User: The target is a peptidase C51 domain-containing protein from Sphingobacteriaceae: MKTSQFIVSAAEWYNGRTEKTGNAGFHDPSFEKELKSVGWYKGLAWCAFFTKLIYTKAYASVPLSSVIRNRFNGGALATYNNAKADGILKVSDVPAVGAIAVWQHGSSSAGHVGIVKSFDLKTNTMHCIEGNTNASGSREGDQVAIKARTIKRARTASGLNLKGFILPIEL
The starting design is an 84-residue minibinder: SIEDTARHFIPNSLRLFRRGQNTSAQVVSNFIAAAELLLQRIRDREIRRLIRELIRALERFRADPSERNRRAVIRALERLVRAL

Computed backbone of the complex, before any changes:
């Protein structure tokens, strides 16, 4: 199995996991324990901890595990900036299966991430497996869900603006 | 491919070390981990020898981040760029 395919499968396994109301932890105690193992604690935004968890699993048996442990964190933009500065995992403007899509909220220091499950450049669409997001029609970002996302679009003052992609290394 | 990973990683590392930035021991350990992955997967005997030389240079630089040891890392990276 390609590492990119493993990343997607591992992330998709968690599809539907939900936070308890009021940021009171997770309904699945096993999932909560796993997020804590990568540095999450109750009250923190967890989209980037989710991607860190999945990449930790993907590289657990190789020396690259230390790069994931030390350079990924709970900040979407901080994780992207670390990857770009280090040049160990490639950063790209083009999606790839298993890559981490990284968005900035407006021009702020806040961001969002998801794992690219699939994409189609002709339709300008990708599907991302995301933690701390919503199901279609939900108003709260409280679950792992698969979201349709536009690849290229105009920058907005208040919305998600794509920064790029962190690409996996195939083992 | 692992060769494509090497063709991305090695030139990027060369540019970073050439910029003269002092690199913390933890960051250098991450470069060593990436180089060890390459060593585990690349089969070409000469490329493997050059990766081992890079790892030794990185270890010396981690232990003593002098200009001399930084340049030794740069030279090891340059040899790999030519071989890849």
């Amino acid at each position: 199995m390609k590492t990119s395919q493993f990343i997607v499968s591992a992330a998709e396994w968690y599809n539907g996991r939900t936070e308890k109301t009021g940021n009171a932890g997770f309904h699945d105690p096993s999932f909560e324990k796993e997020l804590k193992s990568v540095g999450w604690y109750k009250g923190l935004a967890w989209c980037a901890f989710f991607t860190k968890l999945i990449y930790t699993k993907a590289y657990a048996s190789v020396p690259l595990s230390s790069v994931i442990r030390n350079r990924f964190n709970g900040g979407a933009l901080a994780t992207y900036n670390n990857a770009k500065a280090d040049g160990i995992l490639k950063v790209s403007d083009v999606p790839a299966v298993g890559a981490i899509a990284v968005w900035q909220h407006g021009s702020s220091s806040a961001g969002h991430v998801g794992i690219v499950k699939s994409f189609d450049l002709k339709t300008n669409t990708m599907h991302c497996i995301e933690g701390n997001t919503n199901a279609s029609g939900s108003r709260e970002g409280d679950q792992v869900a698969i979201k349709a996302r536009t690849i290229k679009r105009a920058r907005t003052a208040s919305g998600l603006n794509l920064k790029g992609f962190i690409l996996p290394i195939e083992l | 491919s692992i060769e494509d990973t090497a063709r991305h990683f090695i030139p990027n590392s060369l540019r970073l070390f050439r910029r003269g930035q002092n690199t913390s021991a933890q960051v250098v350990s991450n470069f060593i981990a990436a180089a060890e992955l390459l060593l585990q997967r690349i089969r070409d005997r000469e490329i493997r020898r050059l990766i081992r030389e890079l790892i030794r240079a990185l270890e010396r630089f981690r232990a003593d981040p002098s200009e001399r040891n930084r340049r030794a890392v740069i030279r090891a990276l340059e040899r790999l760029v030519r071989a890849l």
Where do they meet?

Expert: The site includes the target's hydrophobic Val62, Pro63, Leu64 and Val67, a loop around Ile88, and the chain's end, Ile169 to Leu171. The binder's first helix touches it through Thr5, His8 and Phe9, and its second through residues from Gln26 to Arg41. All structures and binding effects here are computed, not measured, and may be mistaken.

User: Does T5Y compromise recognition of the target?

Expert: No, predicted recognition improves greatly. On the binder's first helix, Thr5 rests against target Ile169. Tyrosine keeps that contact and adds a hydrogen bond to the backbone of target Ile88, probably because it holds its hydroxyl much farther out. This mutant becomes the parent sequence.

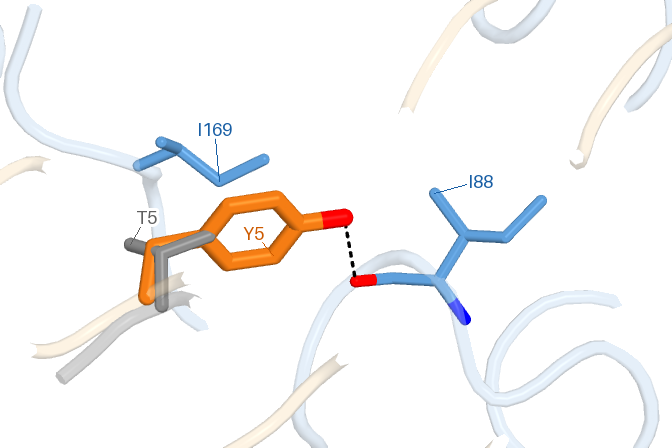
T5Y is shown with the old side chain in gray, the new one in orange, and target Ile88 and Ile169 in blue. The close-ups each come from a single predicted structure, whose polar contacts are dashed; the description keeps to bonds found in a majority of the models.

User: Up, down, or flat: how does Y5F affect binding?

Expert: Sharply down, in the prediction. Phenylalanine keeps the ring but lacks the hydroxyl, and the mutant cannot be placed reliably on the target. This suggests that Tyr5's hydrogen bond to target Ile88 matters beyond its packing against Ile169. Tyr5 stays.

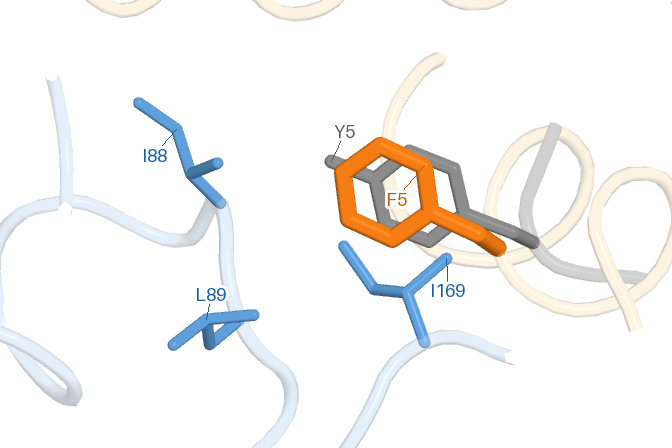
Y5F is overlaid on the parent's pose beside target Ile88, Leu89 and Ile169.

User: My colleague thinks L37P binds more poorly than the parent sequence. Is that true?

Expert: Yes, it is predicted to bind far more poorly. Leu37, on the binder's second helix, nestles against target Val62, Leu64 and Leu171, whereas proline yields no dependable binding arrangement. It likely both removes hydrophobic packing and disturbs the helix, since its backbone cannot donate a hydrogen bond.

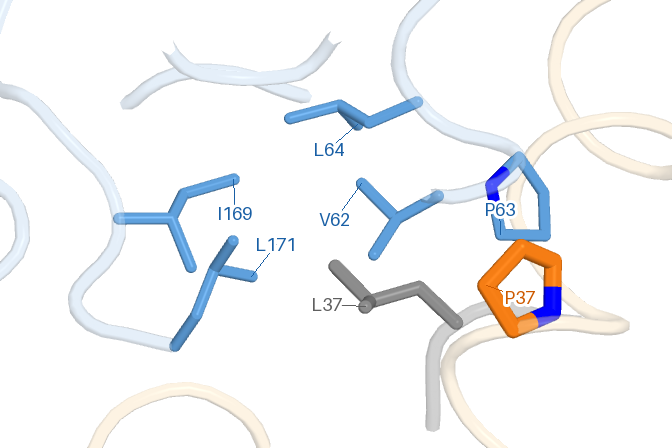
L37P is laid onto the parent's pose near target Val62, Leu64 and Leu171.

User: Does I2Q with N30A make the binder stick better?

Expert: No, modelled binding is much worse, and the binder sits differently. Its first-helix Ile2 only grazes target Glu170, and glutamine finds no lasting partner. On the second helix, Asn30 touches target Val67, while alanine meets Leu64 instead. Either mutation could be responsible.

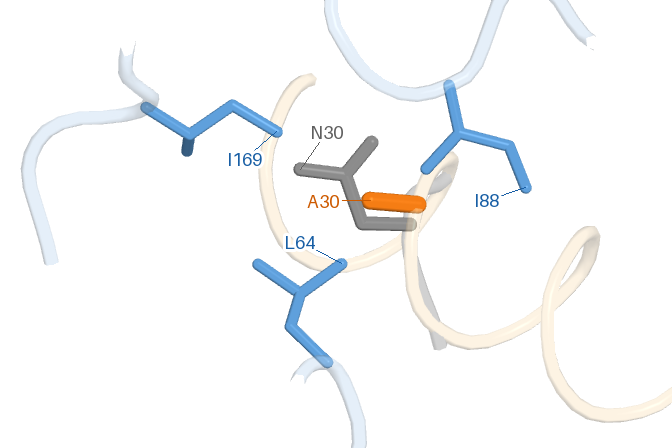
N30A is shown near target Leu64, Ile88 and Ile169, with the parent laid onto the new pose.

User: Do A34F and E36W together compromise recognition?

Expert: Yes, predicted recognition suffers badly. On the binder's second helix, Ala34 lightly brushes target Leu64 and Ile88, and Glu36 lies against target Pro63. With both aromatics present, no trustworthy pose emerges. A large ring may not fit where alanine sits, though the tryptophan could also contribute.

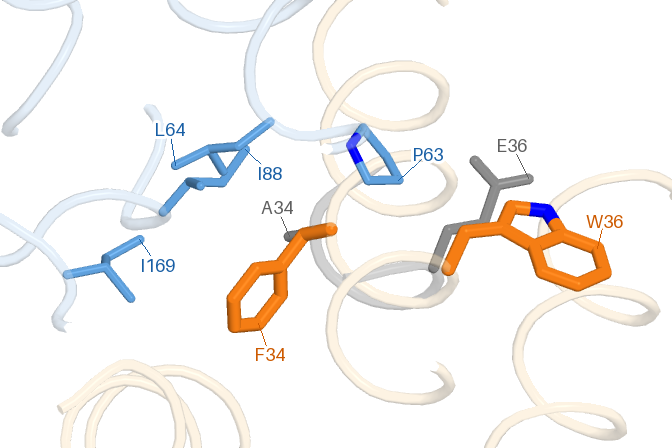
A34F and E36W are overlaid on the parent's pose near target Pro63, Leu64 and Ile88.

User: Up, down, or flat for N30L with A33L?

Expert: Well down, by prediction. The binder's Leu30 keeps asparagine's contact with target Val67 and adds Arg71, while Leu33 touches target Pro63 as alanine does. However, binder Gln26, Glu36 and Leu37 lose target Asn70, Pro63 and Leu64, respectively. The two leucines may keep the second helix from settling along the site.

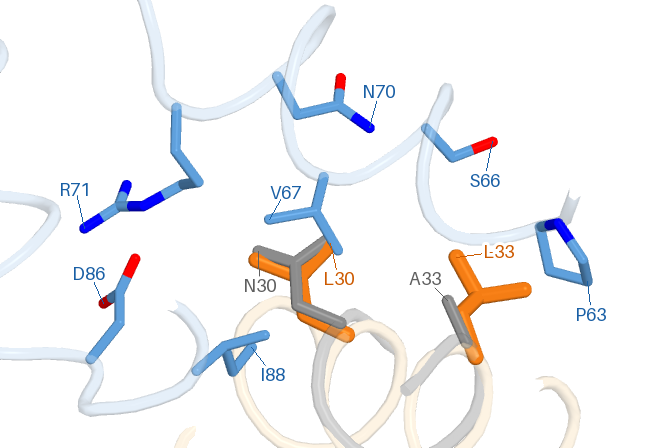
N30L and A33L appear with target Pro63, Val67, Asn70 and Arg71.

User: Is my colleague justified in expecting poorer binding from F9V with N12K?

Expert: Yes, computed binding is far poorer. In the parent's first helix, Phe9 skims target Gly87 and Ile88, and Asn12 hydrogen-bonds to the Gly87 backbone. The mutant has no reliable placement. Losing the ring, the amide or both may loosen the hold on this target loop.

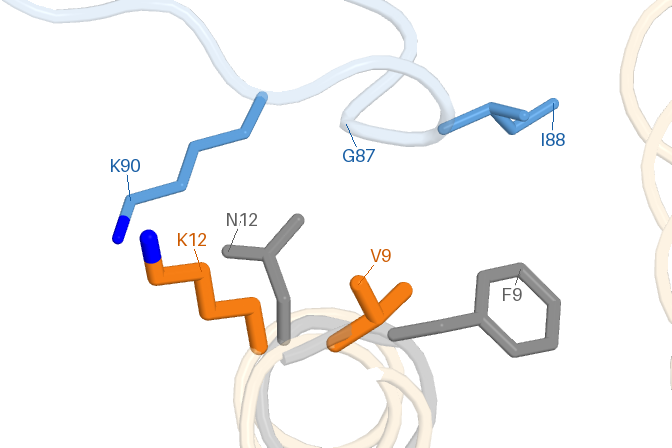
F9V and N12K are laid onto the parent's pose beside target Gly87, Ile88 and Lys90.

User: Does R41K make the binder stick better?

Expert: No, predicted binding stays roughly where it is. Arginine and lysine both lean on target Leu171 from the second helix. Each is long and positively charged, so they seem interchangeable here. The parent sequence keeps Arg41.

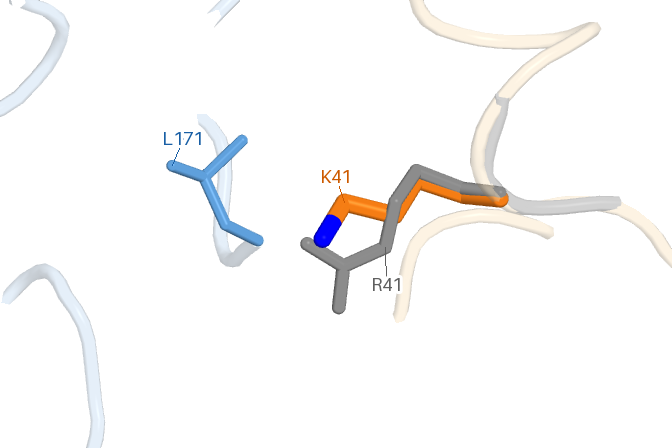
R41K is shown beside target Leu171.

User: Does Q40F compromise recognition?

Expert: Yes, recognition is predicted to weaken. The binder's Gln40, on the second helix, rests on target Pro63. Phenylalanine makes no consistent target contact, and binder Leu37 loses target Leu64. Added hydrophobicity presumably offers little without a surface to cover.

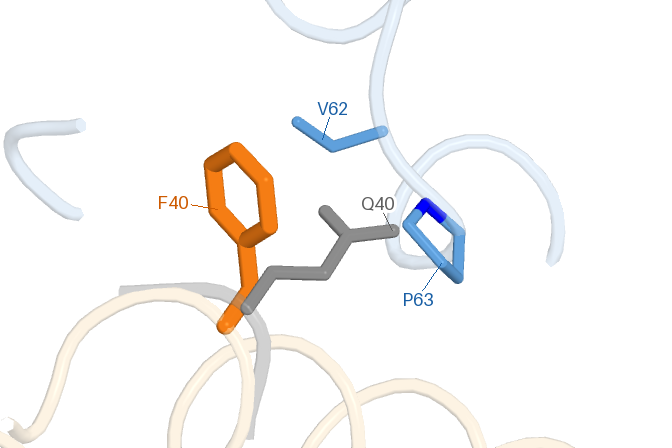
Q40F is shown near target Val62 and Pro63.

User: Up, down, or flat when N30L comes with L37F?

Expert: Far down in the prediction, with a shifted pose. Binder Leu30 adds target Ser66 and Arg71 to the Val67 contact. Binder Phe37 keeps target Leu171 but trades Val62 and Leu64 for Ile169, and binder Gln26 leaves target Asn70. The extra bulk may displace the helix, though neither mutation can be blamed alone.

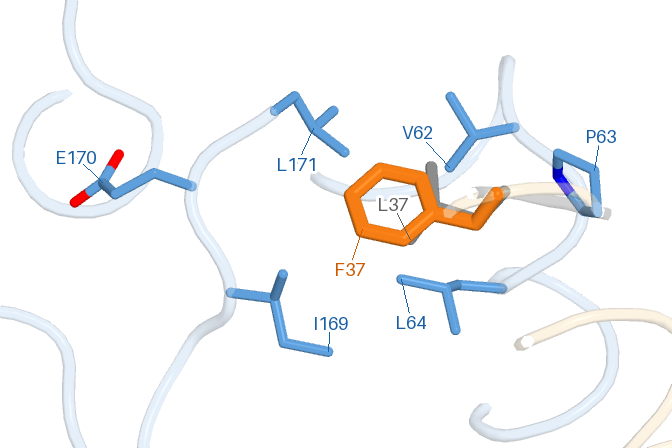
L37F appears among target Val62, Leu64, Ile169 and Leu171.

User: My colleague suspects F31R binds more poorly than the parent sequence. Does it?

Expert: No, it is predicted to bind more strongly. Phe31, on the binder's second helix, packs against target Ile88, whereas arginine hydrogen-bonds to the backbone of target Asp86. Binder Asn30 also gains hydrogen bonds to target Ser66 and Asn70. A long hydrogen-bond donor seems to suit this edge of the site. F31R joins T5Y in the parent sequence.

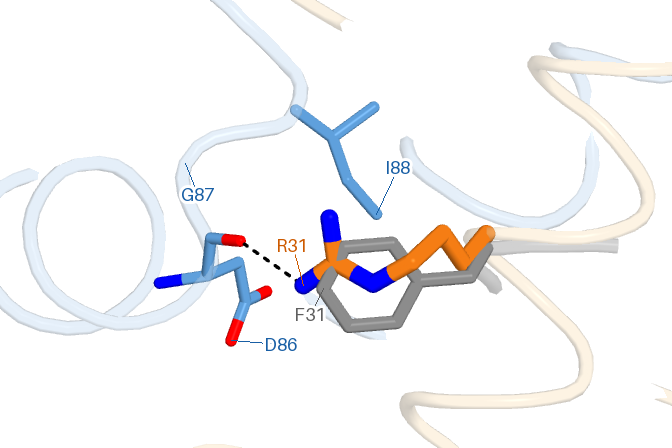
F31R is shown beside target Asp86, Gly87 and Ile88.

User: Does E36L make the binder stick better?

Expert: No, expected binding is about the same. Leucine touches target Pro63 just as glutamate does. Binder His8 and Asn22 gain hydrogen bonds to the target's Gly87 backbone and Asp86, respectively, and binder Arg31 meets Ile88. Meanwhile, binder Asn12 loses its bond to Gly87, and Leu37 loses target Val62 and Leu64. These changes may cancel out, and Glu36 stays.

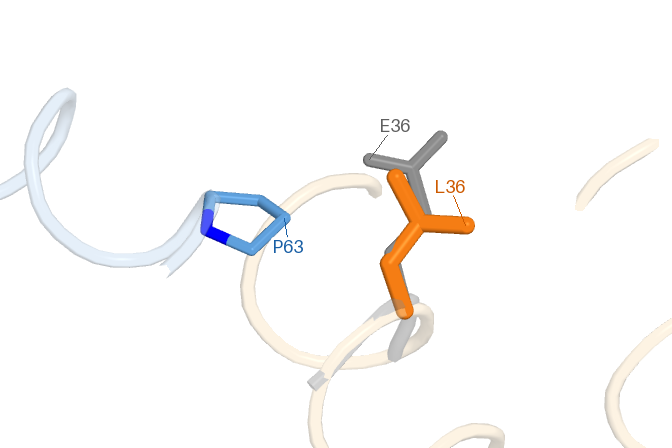
E36L is shown next to target Pro63.

User: Does N30S with R41Y compromise recognition?

Expert: No, predicted recognition improves. The binder's Arg41 only brushes target Val62 and Leu171, while tyrosine packs against both. Ser30 keeps target Val67 but gives up asparagine's hydrogen bonds to Ser66 and Asn70. Binder Arg31 gains target Ile88, while Gln26 and Gln40 lose target Asn70 and Pro63. The ring may cover the hydrophobic patch better, or serine may ease the fit, but the credit cannot be divided. Both mutations enter the parent sequence.

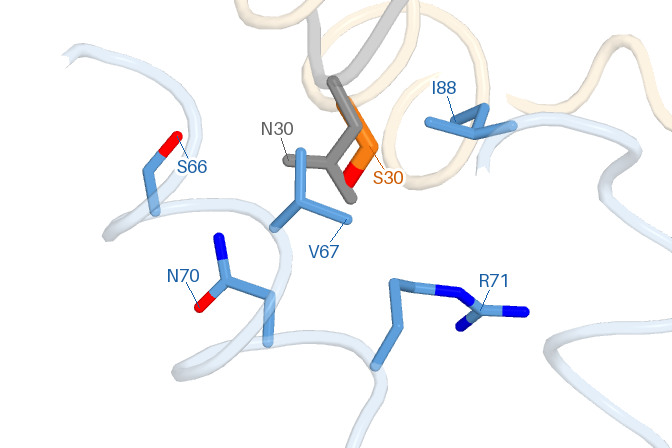
N30S appears with target Ser66, Val67 and Asn70.

User: Up, down, or flat for S30D?

Expert: Down, according to the prediction. Aspartate keeps serine's contact with target Val67 and adds a hydrogen bond to Asn70, and binder Gln40 regains target Pro63. However, binder Arg31 comes off target Ile88. The contacts alone do not explain the decline; partly burying a charge may cost more than the new bond returns.

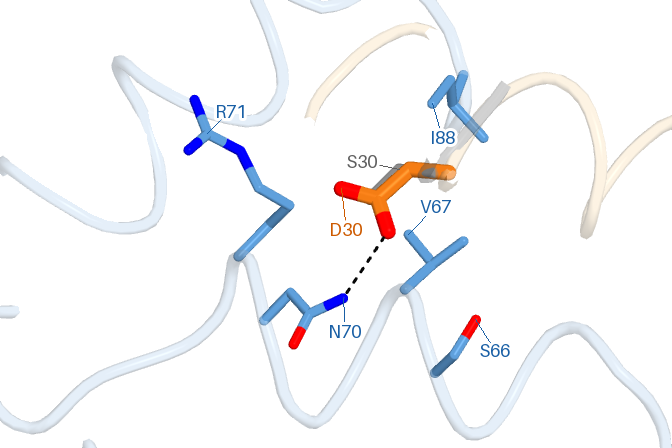
S30D is shown with target Val67, Asn70 and Ile88.

User: Is S1L with L37Q a poorer binder, as my colleague thinks?

Expert: Yes, far poorer in the prediction, with no credible pose. Ser1, at the binder's tip, hardly reaches target Glu170, while Leu37 fits among target Val62, Leu64, Ile169 and Leu171. A polar amide in that hydrophobic cluster is the likelier cause, although the pairing leaves this unproven.

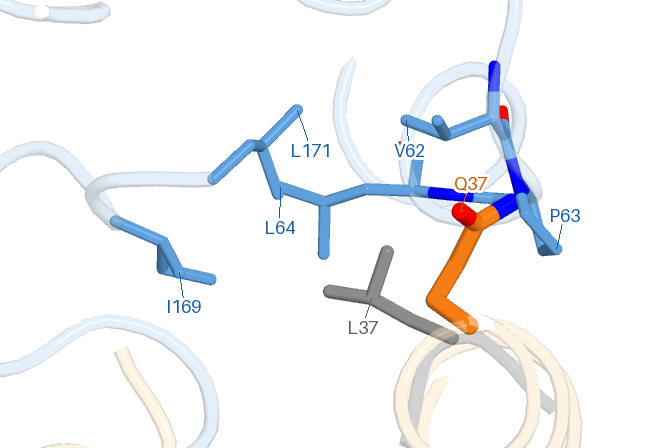
L37Q is overlaid on the parent's pose among target Val62, Leu64, Ile169 and Leu171.

User: Does F9I make the binder stick better?

Expert: No, it makes predicted binding much worse. Isoleucine touches target Ile88 as phenylalanine does, and binder Ser30 now reaches it too. But binder Tyr5 stops packing against Ile88, and Asn22, in a binder loop, loses both its packing on target Ala85 and its hydrogen bond to that backbone. Branching close to the main chain may seat the first helix differently from a flat ring.

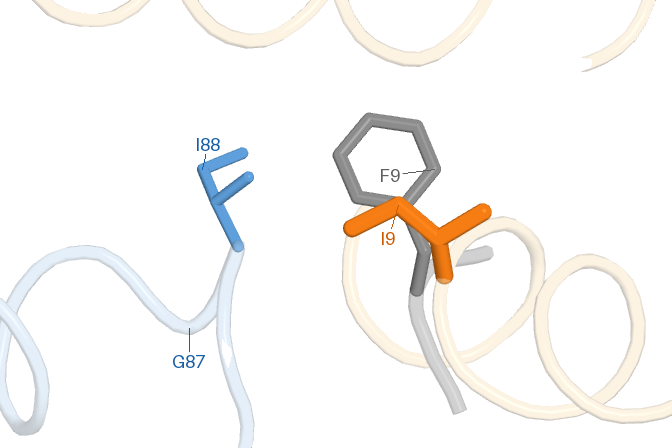
F9I is shown beside target Gly87 and Ile88.

User: Which design comes out best overall?

Expert: The one carrying T5Y, N30S, F31R and R41Y. It is predicted to bind far better than the starting design, and its interface is modelled with confidence.
Its sequence is: SIEDYARHFIPNSLRLFRRGQNTSAQVVSSRIAAAELLLQYIRDREIRRLIRELIRALERFRADPSERNRRAVIRALERLVRAL

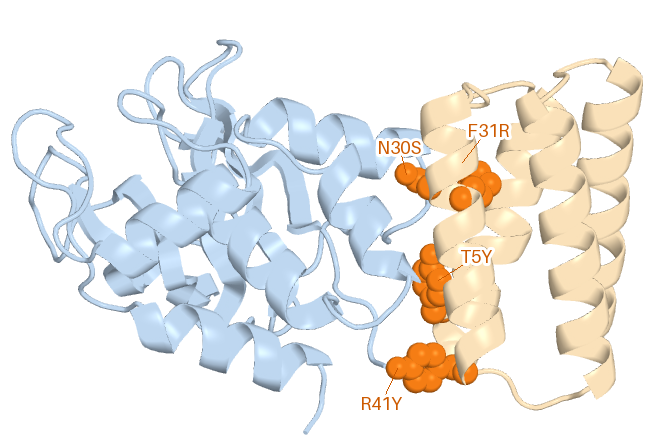
The final complex shows the target in pale blue and the binder in pale orange, with side chains changed from the start as orange spheres.

User: What does this target want from a binder?

Expert: The predictions favor hydrophobic packing combined with hydrogen bonds to the target backbone from Ala85 to Ile88. Binder Tyr5, His8, Asn12, Asn22 and Arg31 supply those bonds. The clearest preferences are tyrosine at position 5, with both ring and hydroxyl, phenylalanine over isoleucine at 9, and arginine over phenylalanine at 31.

Against target Val62, Leu64 and Leu171, they favor leucine at binder position 37, with Tyr41 alongside and a small, neutral Ser30 by target Val67, though those two mutations are supported mainly as a pair. Binder position 36 accepts glutamate or leucine, and 40 does better with glutamine than phenylalanine.

The predictions argue against proline at 37 and aspartate at 30. With less certainty, because the evidence comes from double mutants, they also discourage polar or aromatic replacements at 37 and larger hydrophobic side chains at 30, 33 and 34.